# Substitutions at the interface of a nanobody and a DUF3277 domain-containing protein

The target, a DUF3277 domain-containing protein, has the sequence: MSNEVHEYDAMNVTTTVGGIVITGYSDGSLVECSQDNDNFTTKVSAQGDVGVANSNNPLGTIKIMLTQTSPSLSYLNQLANSKATVPIWVTSNNEMKEKIGGTKAKVTKPADAKFSNNIEDREFDLKVFDYTVVPG

The starting binder, a 120-residue nanobody, has the sequence: QVQLVESGGGMVQPGGSLRLSCAASGFISDDDLMSWVRRAPGKGPEWVSVIYVKEGTTSYADSVEGRFTISRDNAKNTLYLQMNSLKPEDTALYYCARTTDYESGPTTYWGQGTQVTVSS

Modelled complex:
């Protein structure tokens, strides 16, 4: 077990949609990236043989969590309304470099809106049609 | 300091062409992105195109693909949008945008916009 200290700063994670930086993130959660499906499936026969089927489904989902005061709300809502296809890239410029996204994505719908006496979150889901995790 | 100045807008008839320019000041990092976004009267912003400075890779909105070309002249720090086969629905205020990677986090800077009017 290593006693090394590695530093991470959320300020070094950047999300761009159509080349435009997204700001005004919710407290505690910025962006979540996931591939929708596994790259292969398996079956095990009654005799213990293993079959493997590869999948070429590149769909992924990137969730962006903003506050209702975010200056990026109008932009993302308008992309959803226009059904625009845009590139999305999530880049971490921390000690461990990461880049995740794709060249073709859509904001699936305008954010659901709750109005209260508190500042509320606004969540956007982007479906990424060519979901890519750039190797480190 | 990052400043962006658009030019090249004007009136043109349908089917015509215009070339927009966006002159950028200051140092441009390889990690920068440069974009065109337009805003038609009474409508919200519509993304048009982006170029990734390092790779030179480009992407376009479906509504303009095949008609518009984004490009950059590295020597002049200038972004271009060549607009061909213009249609009345292309009428809008066209903004240049630059996303930079600064120490305090990346920021998008916007120009003042240049008006394009396509009238039949």
């Amino acid at each position: 077990m290593s006693n090394e200290v590695h530093e991470y700063d959320a300020m070094n994670v950047t999300t761009t949609v159509g080349g435009i930086v997204i700001t005004g993130y919710s407290d505690g959660s910025l962006v979540e990236c996931s591939q929708d499906n596994d790259n292969f499936t398996t079956k095990v026969s009654a005799q213990g043989d293993v079959g493997v089927a590869n999948s070429n489904n590149p769909l992924g989902t990137i969730k962006i969590m903003l506050t209702q005061t975010s200056p990026s709300l109008s932009y993302l809502n308008q992309l959803a309304n226009s059904k625009a296809t845009v590139p999305i890239w999530v880049t971490s410029n921390n000690e461990m470099k990461e880049k995740i996204g794709g060249t073709k994505a859509k904001v699936t719908k305008p954010a659901d809106a709750k109005f209260s006496n508190n500042i509320e979150d606004r969540e956007f889901d982007l479906k990424v049609f060519d979901y890519t995790v750039v190797p480190g | 300091q990052v400043q962006l100045v658009e030019s090249g807008g004007g009136m043109v008839q349908p089917g015509g062409s215009l070339r927009l320019s966006c002159a950028a000041s200051g140092f441009i990092s390889d990690d920068d992105l440069m974009s065109w976004v337009r805003r038609a009267p009474g409508k919200g912003p519509e993304w048009v195109s982006v170029i990734y400075v390092k790779e030179g890779t480009t992407s376009y909105a479906d509504s303009v693909e095949g008609r518009f070309t984004i490009s950059r002249d590295n020597a002049k720090n200038t972004l271009y949008l060549q607009m061909n086969s213009l249609k009345p629905e292309d009428t809008a205020l066209y903004y240049c945008a630059r996303t930079t990677d600064y120490e305090s986090g990346p920021t998008t800077y916007w120009g003042q916009g240049t008006q394009v009017t396509v009238s039949s």

The site centres on target loop residues Gly18, Gly19, Ile20 and Val21. Around them lie the target's strand residues Thr14, Thr16 and Trp89, a loop bearing Val86 and Pro87, and a helical patch including Ser74, Tyr75 and Gln78. Residues below belong to the binder unless assigned to the target, and numbering is sequential along each chain, following no antibody scheme.

All structures and outcomes are computed, and none is measured. Each trial modifies the incumbent, the best design so far, and is compared with it.

## CDR2 and the end of CDR3

Binding-wise, the Tyr52Phe variant is predicted to be about unchanged. Tyr52, in CDR2, lies against target Trp89 and hydrogen-bonds to it. Phenylalanine gives up the bond but keeps the ring contact and also reaches target Pro87, suggesting that the hydroxyl is dispensable. The incumbent retains tyrosine.

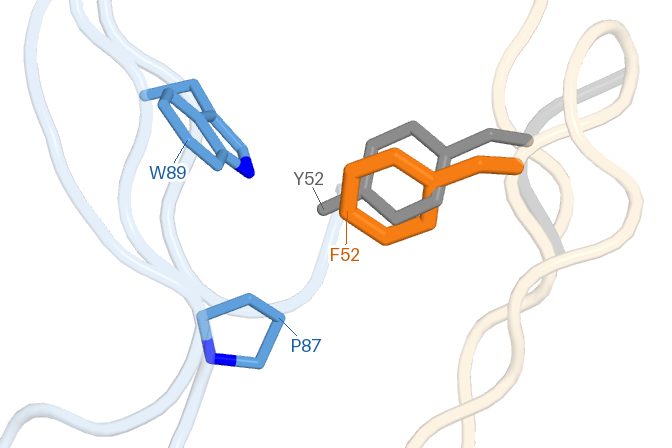
Tyr52Phe beside target Pro87 and Trp89, with the old side chain in gray, the new one in orange and target residues in blue. Dashes in these pictures mark polar contacts in a single prediction; only those that persist from model to model count as bonds in the text.

In the computational screen, Thr108Leu is predicted to weaken binding greatly. Thr108, in CDR3, rests on target Ile20 and hydrogen-bonds to the backbone of target Val21. With leucine, no reliable binding arrangement emerges, plausibly because a larger, nonpolar side chain cannot satisfy that backbone. The substitution is discarded.

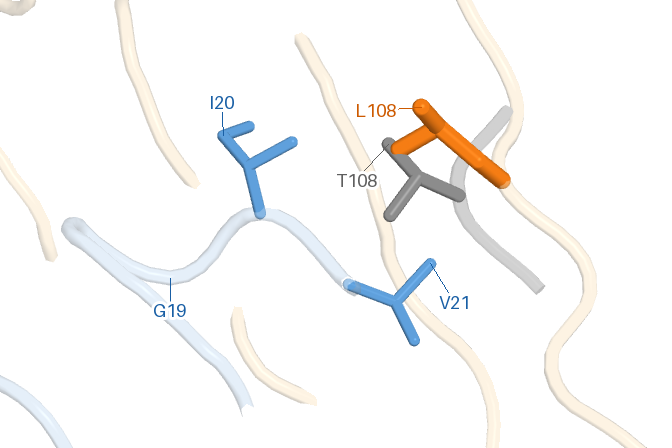
Thr108Leu, overlaid on the earlier design's pose, with target Gly19, Ile20 and Val21.

Taken as a pair, Val53Ile + Thr108Asn appears to favor modelled binding, and the variant becomes the incumbent. Position 53, in CDR2, has no persistent target contact with either side chain. Asn108 preserves the backbone bond to target Val21 and leans on that residue instead of target Ile20, while framework Pro45 gains contact with target Ser74 and Tyr75. This trial cannot apportion the gain between the substitutions.

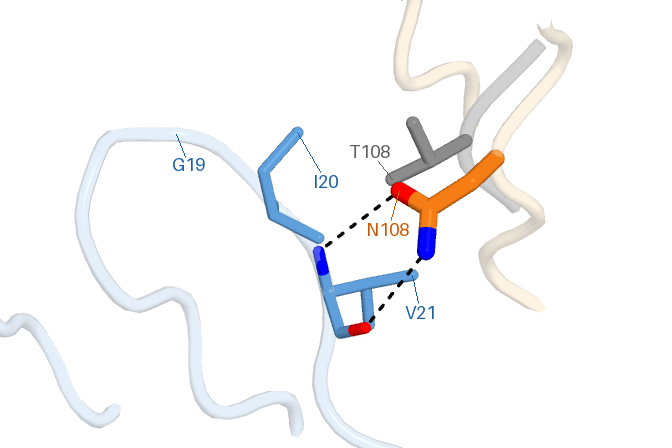
Thr108Asn with target Gly19, Ile20 and Val21.

## Around the target's glycine loop

Binding-wise, Tyr52Lys + Ala97Asp is predicted to be severely impaired and is set aside. In the incumbent, Tyr52 lies on target Trp89, and Ala97, at the base of CDR3, grazes target Ile20. The variant cannot be placed with confidence. Both substitutions bring charge toward hydrophobic surfaces, so either could be responsible.

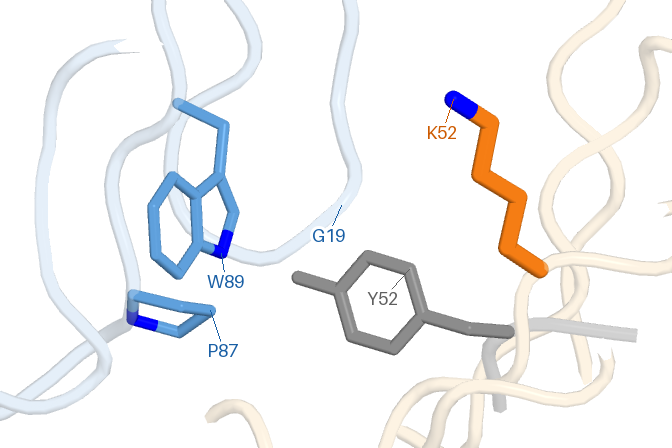
Tyr52Lys with target Gly19, Pro87 and Trp89.

The screen predicts that Ala97Trp + Pro106Ser weakens binding sharply, so neither is kept. Trp97 presses on target Ile20, but framework Val37 and Trp110 lose their hold on it, as though crowded out. In CDR3, Ser106 only skims target Thr14 and Val21, against which proline sits snugly. Pro45 also exchanges target Ser74 for Gln78.

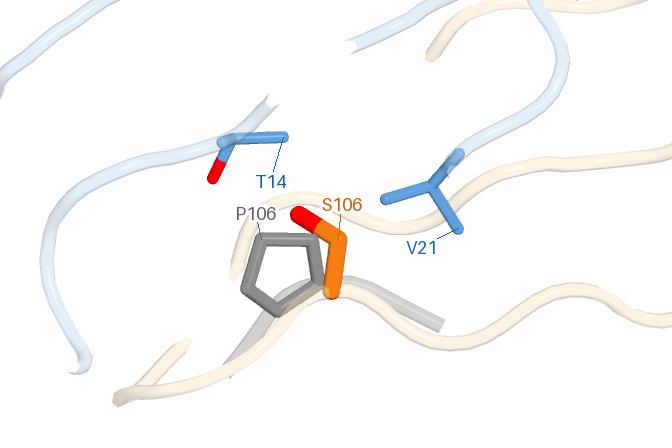
Pro106Ser with target Thr14 and Val21.

Taken together, Thr99Leu + Asn108Asp appears to disfavor computed binding strongly, and the incumbent stands. CDR3 residues Thr99 and Asn108 hydrogen-bond to the backbone of target Gly19 and Val21, respectively, whereas the variant finds no dependable pose. Neither leucine nor charged aspartate has a side-chain hydrogen-bond donor, which may leave the target loop without suitable partners.

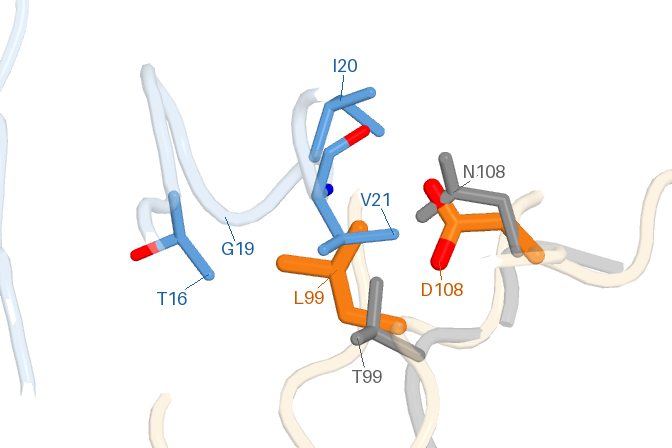
Thr99Leu + Asn108Asp, overlaid on the earlier design's pose, with target Thr16, Gly19, Ile20 and Val21.

In predicted binding, the Ser35Gly variant is heavily impaired and is rejected. Ser35, in CDR1, hydrogen-bonds to the backbone of target Gly18, and with glycine the complex is no longer modelled convincingly. Loss of the hydroxyl is the simplest explanation, although added backbone flexibility could contribute.

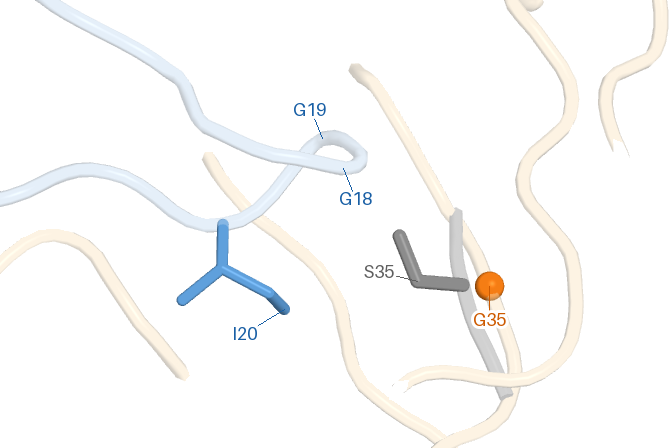
Ser35Gly with target Gly18, Gly19 and Ile20.

Taken on its own, Thr99Asn appears to disfavor modelled binding markedly, so threonine stays. Asparagine still touches target Val21 but loses the backbone bond to target Gly19. Elsewhere, Pro45 leaves target Ser74 and Tyr52 leaves target Trp89. Polarity alone seems insufficient here, and the reach and orientation of the threonine hydroxyl probably matter.

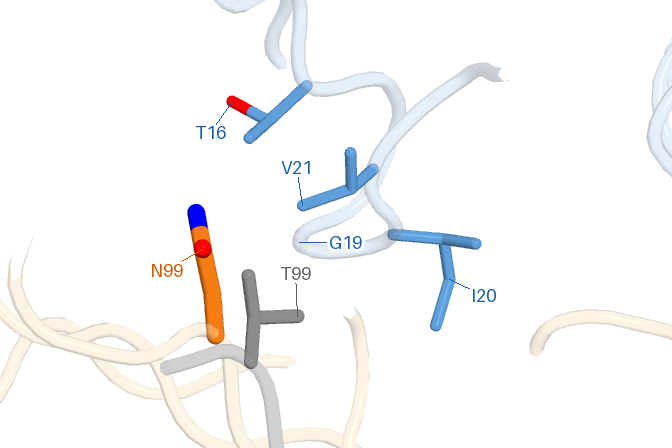
Thr99Asn with target Thr16, Gly19, Ile20 and Val21.

## CDR1 and the edge of CDR2

In the screen, Leu33Val + Glu55Asp is predicted to strengthen binding, and both substitutions enter the incumbent. Val33, in CDR1, covers target Gly19 as leucine does. Glu55, in CDR2, brushes target Lys99, whereas the shorter aspartate has no lasting partner. These contacts do not explain the gain, and neither substitution is tested alone.

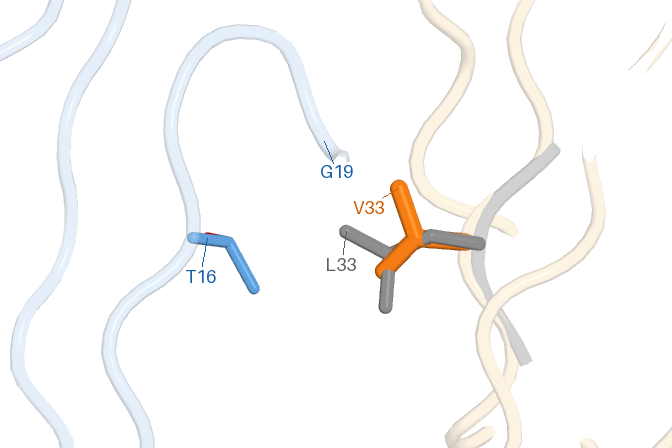
Leu33Val with target Thr16 and Gly19.

## The CDR3 face

Binding-wise, Ala97Phe + Pro106Leu is predicted to be greatly impaired and is not retained. Phe97 meets target Ile20 more fully than alanine, and Leu106 maintains proline's contacts with target Thr14 and Val21. However, the binder shifts and Trp110 loses target Ile20. The same loss accompanies Trp97, suggesting that a ring here competes with the framework, although both variants also replace Pro106.

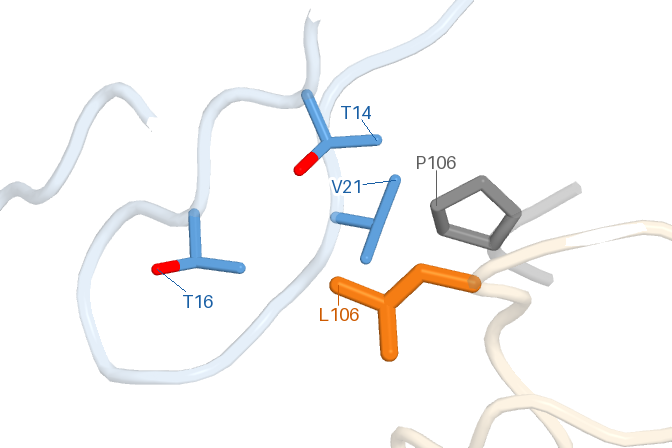
Pro106Leu with target Thr14, Thr16 and Val21.

The screen predicts that Asn108Thr strengthens binding, and the starting threonine returns to the incumbent. In this background both side chains touch target Ile20 and Val21 and bond to the latter's backbone, so the contacts do not distinguish them. The more rigid, branched threonine may simply fit better. This hints that Ile53 supplies the gain seen with Val53Ile + Thr108Asn, but the backgrounds differ and Val53Ile is never isolated.

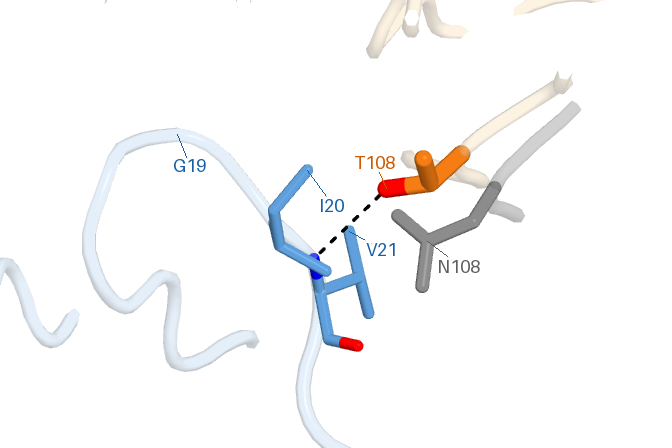
Asn108Thr with target Gly19, Ile20 and Val21.

Taken jointly, Thr99Ile + Pro106Gln appears highly unfavorable to computed binding and is dropped. The binder adopts a different pose. Ile99 lies against target Gly18, Gly19 and Pro87 without threonine's backbone bond. Gln106 trades proline's contact with target Thr14 for a hydrogen bond to target Thr16 and contact with target Trp89. The new interactions apparently fail to compensate for the arrangement they replace.

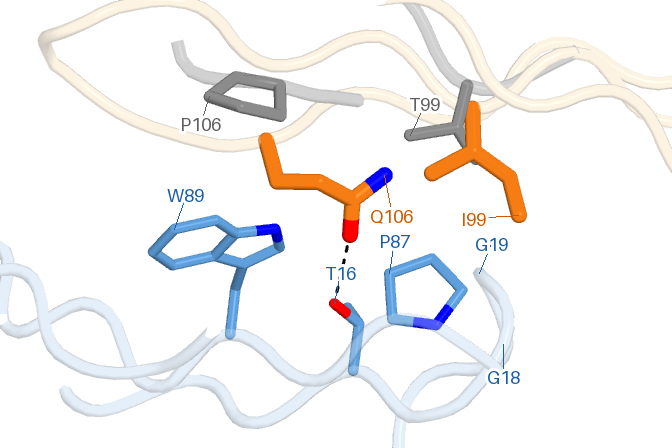
Thr99Ile + Pro106Gln, with the old binder overlaid on the new pose, beside target Thr16, Gly18, Gly19, Pro87 and Trp89.

In modelled binding, the Glu103Pro + Thr108Leu variant is severely impaired, leaving the incumbent in place. Glu103, in CDR3, has no stable target contact, while Thr108 engages target Ile20 and Val21. The variant yields no trustworthy complex. Proline might distort the loop, but the earlier result for Thr108Leu alone suggests that leucine is enough to explain the loss.

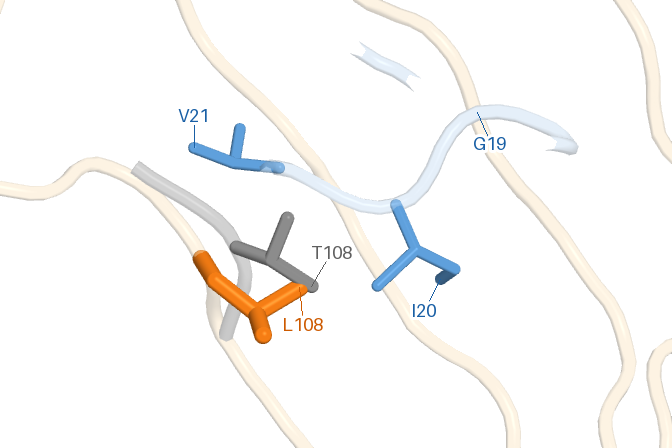
Thr108Leu, superposed on the earlier design's pose, near target Gly19, Ile20 and Val21.

In the screen, Thr108Ser is predicted to leave binding roughly unchanged, and the incumbent keeps threonine. Serine retains both the packing and the backbone bond at target Val21 but no longer reaches target Ile20. A compact hydroxyl-bearing side chain therefore seems to matter more than threonine's methyl group.

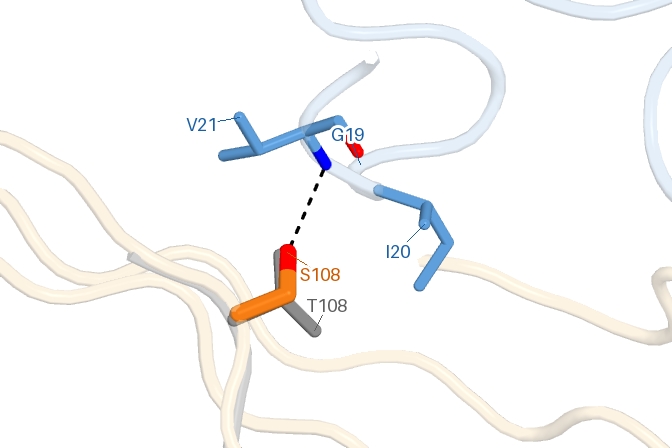
Thr108Ser with target Gly19, Ile20 and Val21.

## The base of CDR2

Taken on its own, Val50Tyr appears to disfavor predicted binding strongly and is not adopted. Valine sits against target Gly18. Tyrosine keeps that contact and extends to target Pro87, but Ser59 loses target Pro87 and Tyr52 loses target Trp89. The larger ring probably gains its contact by displacing its CDR2 neighbors.

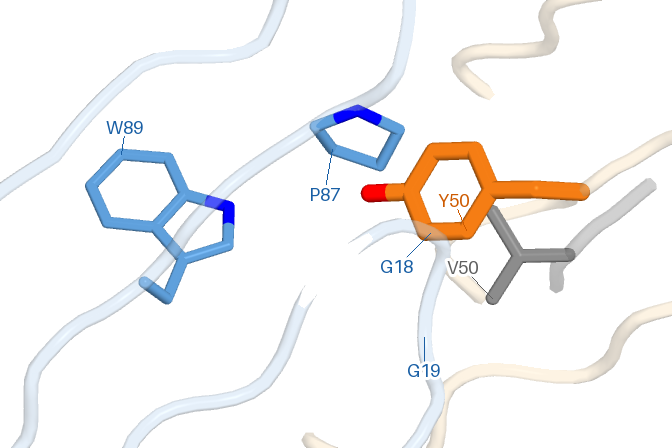
Val50Tyr with target Gly18, Gly19, Pro87 and Trp89.

## The interface as a whole

The best design of the series differs from the start by Leu33Val + Val53Ile + Glu55Asp. It is predicted to bind far better, and its interface is modelled with confidence.

Its sequence is: QVQLVESGGGMVQPGGSLRLSCAASGFISDDDVMSWVRRAPGKGPEWVSVIYIKDGTTSYADSVEGRFTISRDNAKNTLYLQMNSLKPEDTALYYCARTTDYESGPTTYWGQGTQVTVSS

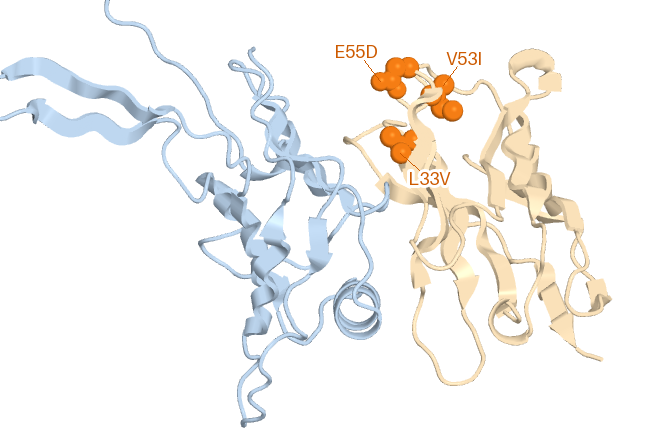
The final complex, with the target in pale blue, the binder in pale orange and the side chains of Leu33Val + Val53Ile + Glu55Asp as orange spheres.

The predictions favor a binder that meets the target's loop backbone with small hydroxyl side chains: Ser35 at target Gly18, Thr99 at target Gly19, and threonine or serine at position 108 beside target Val21. Framework Trp47 adds a bond to the backbone of target Gly18 and contacts target Tyr75, Val86 and Pro87.

Close, largely nonpolar packing surrounds these bonds. Val37 and Trp110 meet target Ile20, Pro45 meets target Ser74 and Tyr75, Pro106 meets target Thr14, and Ser59 meets target Pro87. Position 52 accepts tyrosine or phenylalanine against target Trp89, while positions 50 and 97 appear best left as compact valine and alanine. Val33, Ile53 and Asp55 belong to the favored combination, though their individual contributions are unresolved.

The predictions argue against removing or repositioning the hydroxyls at positions 35 and 99, placing leucine at 108, or putting a large ring at 50. On the less specific evidence of paired substitutions, they also discourage charge at 52 or 97, aromatic bulk at 97, and replacement of Pro106.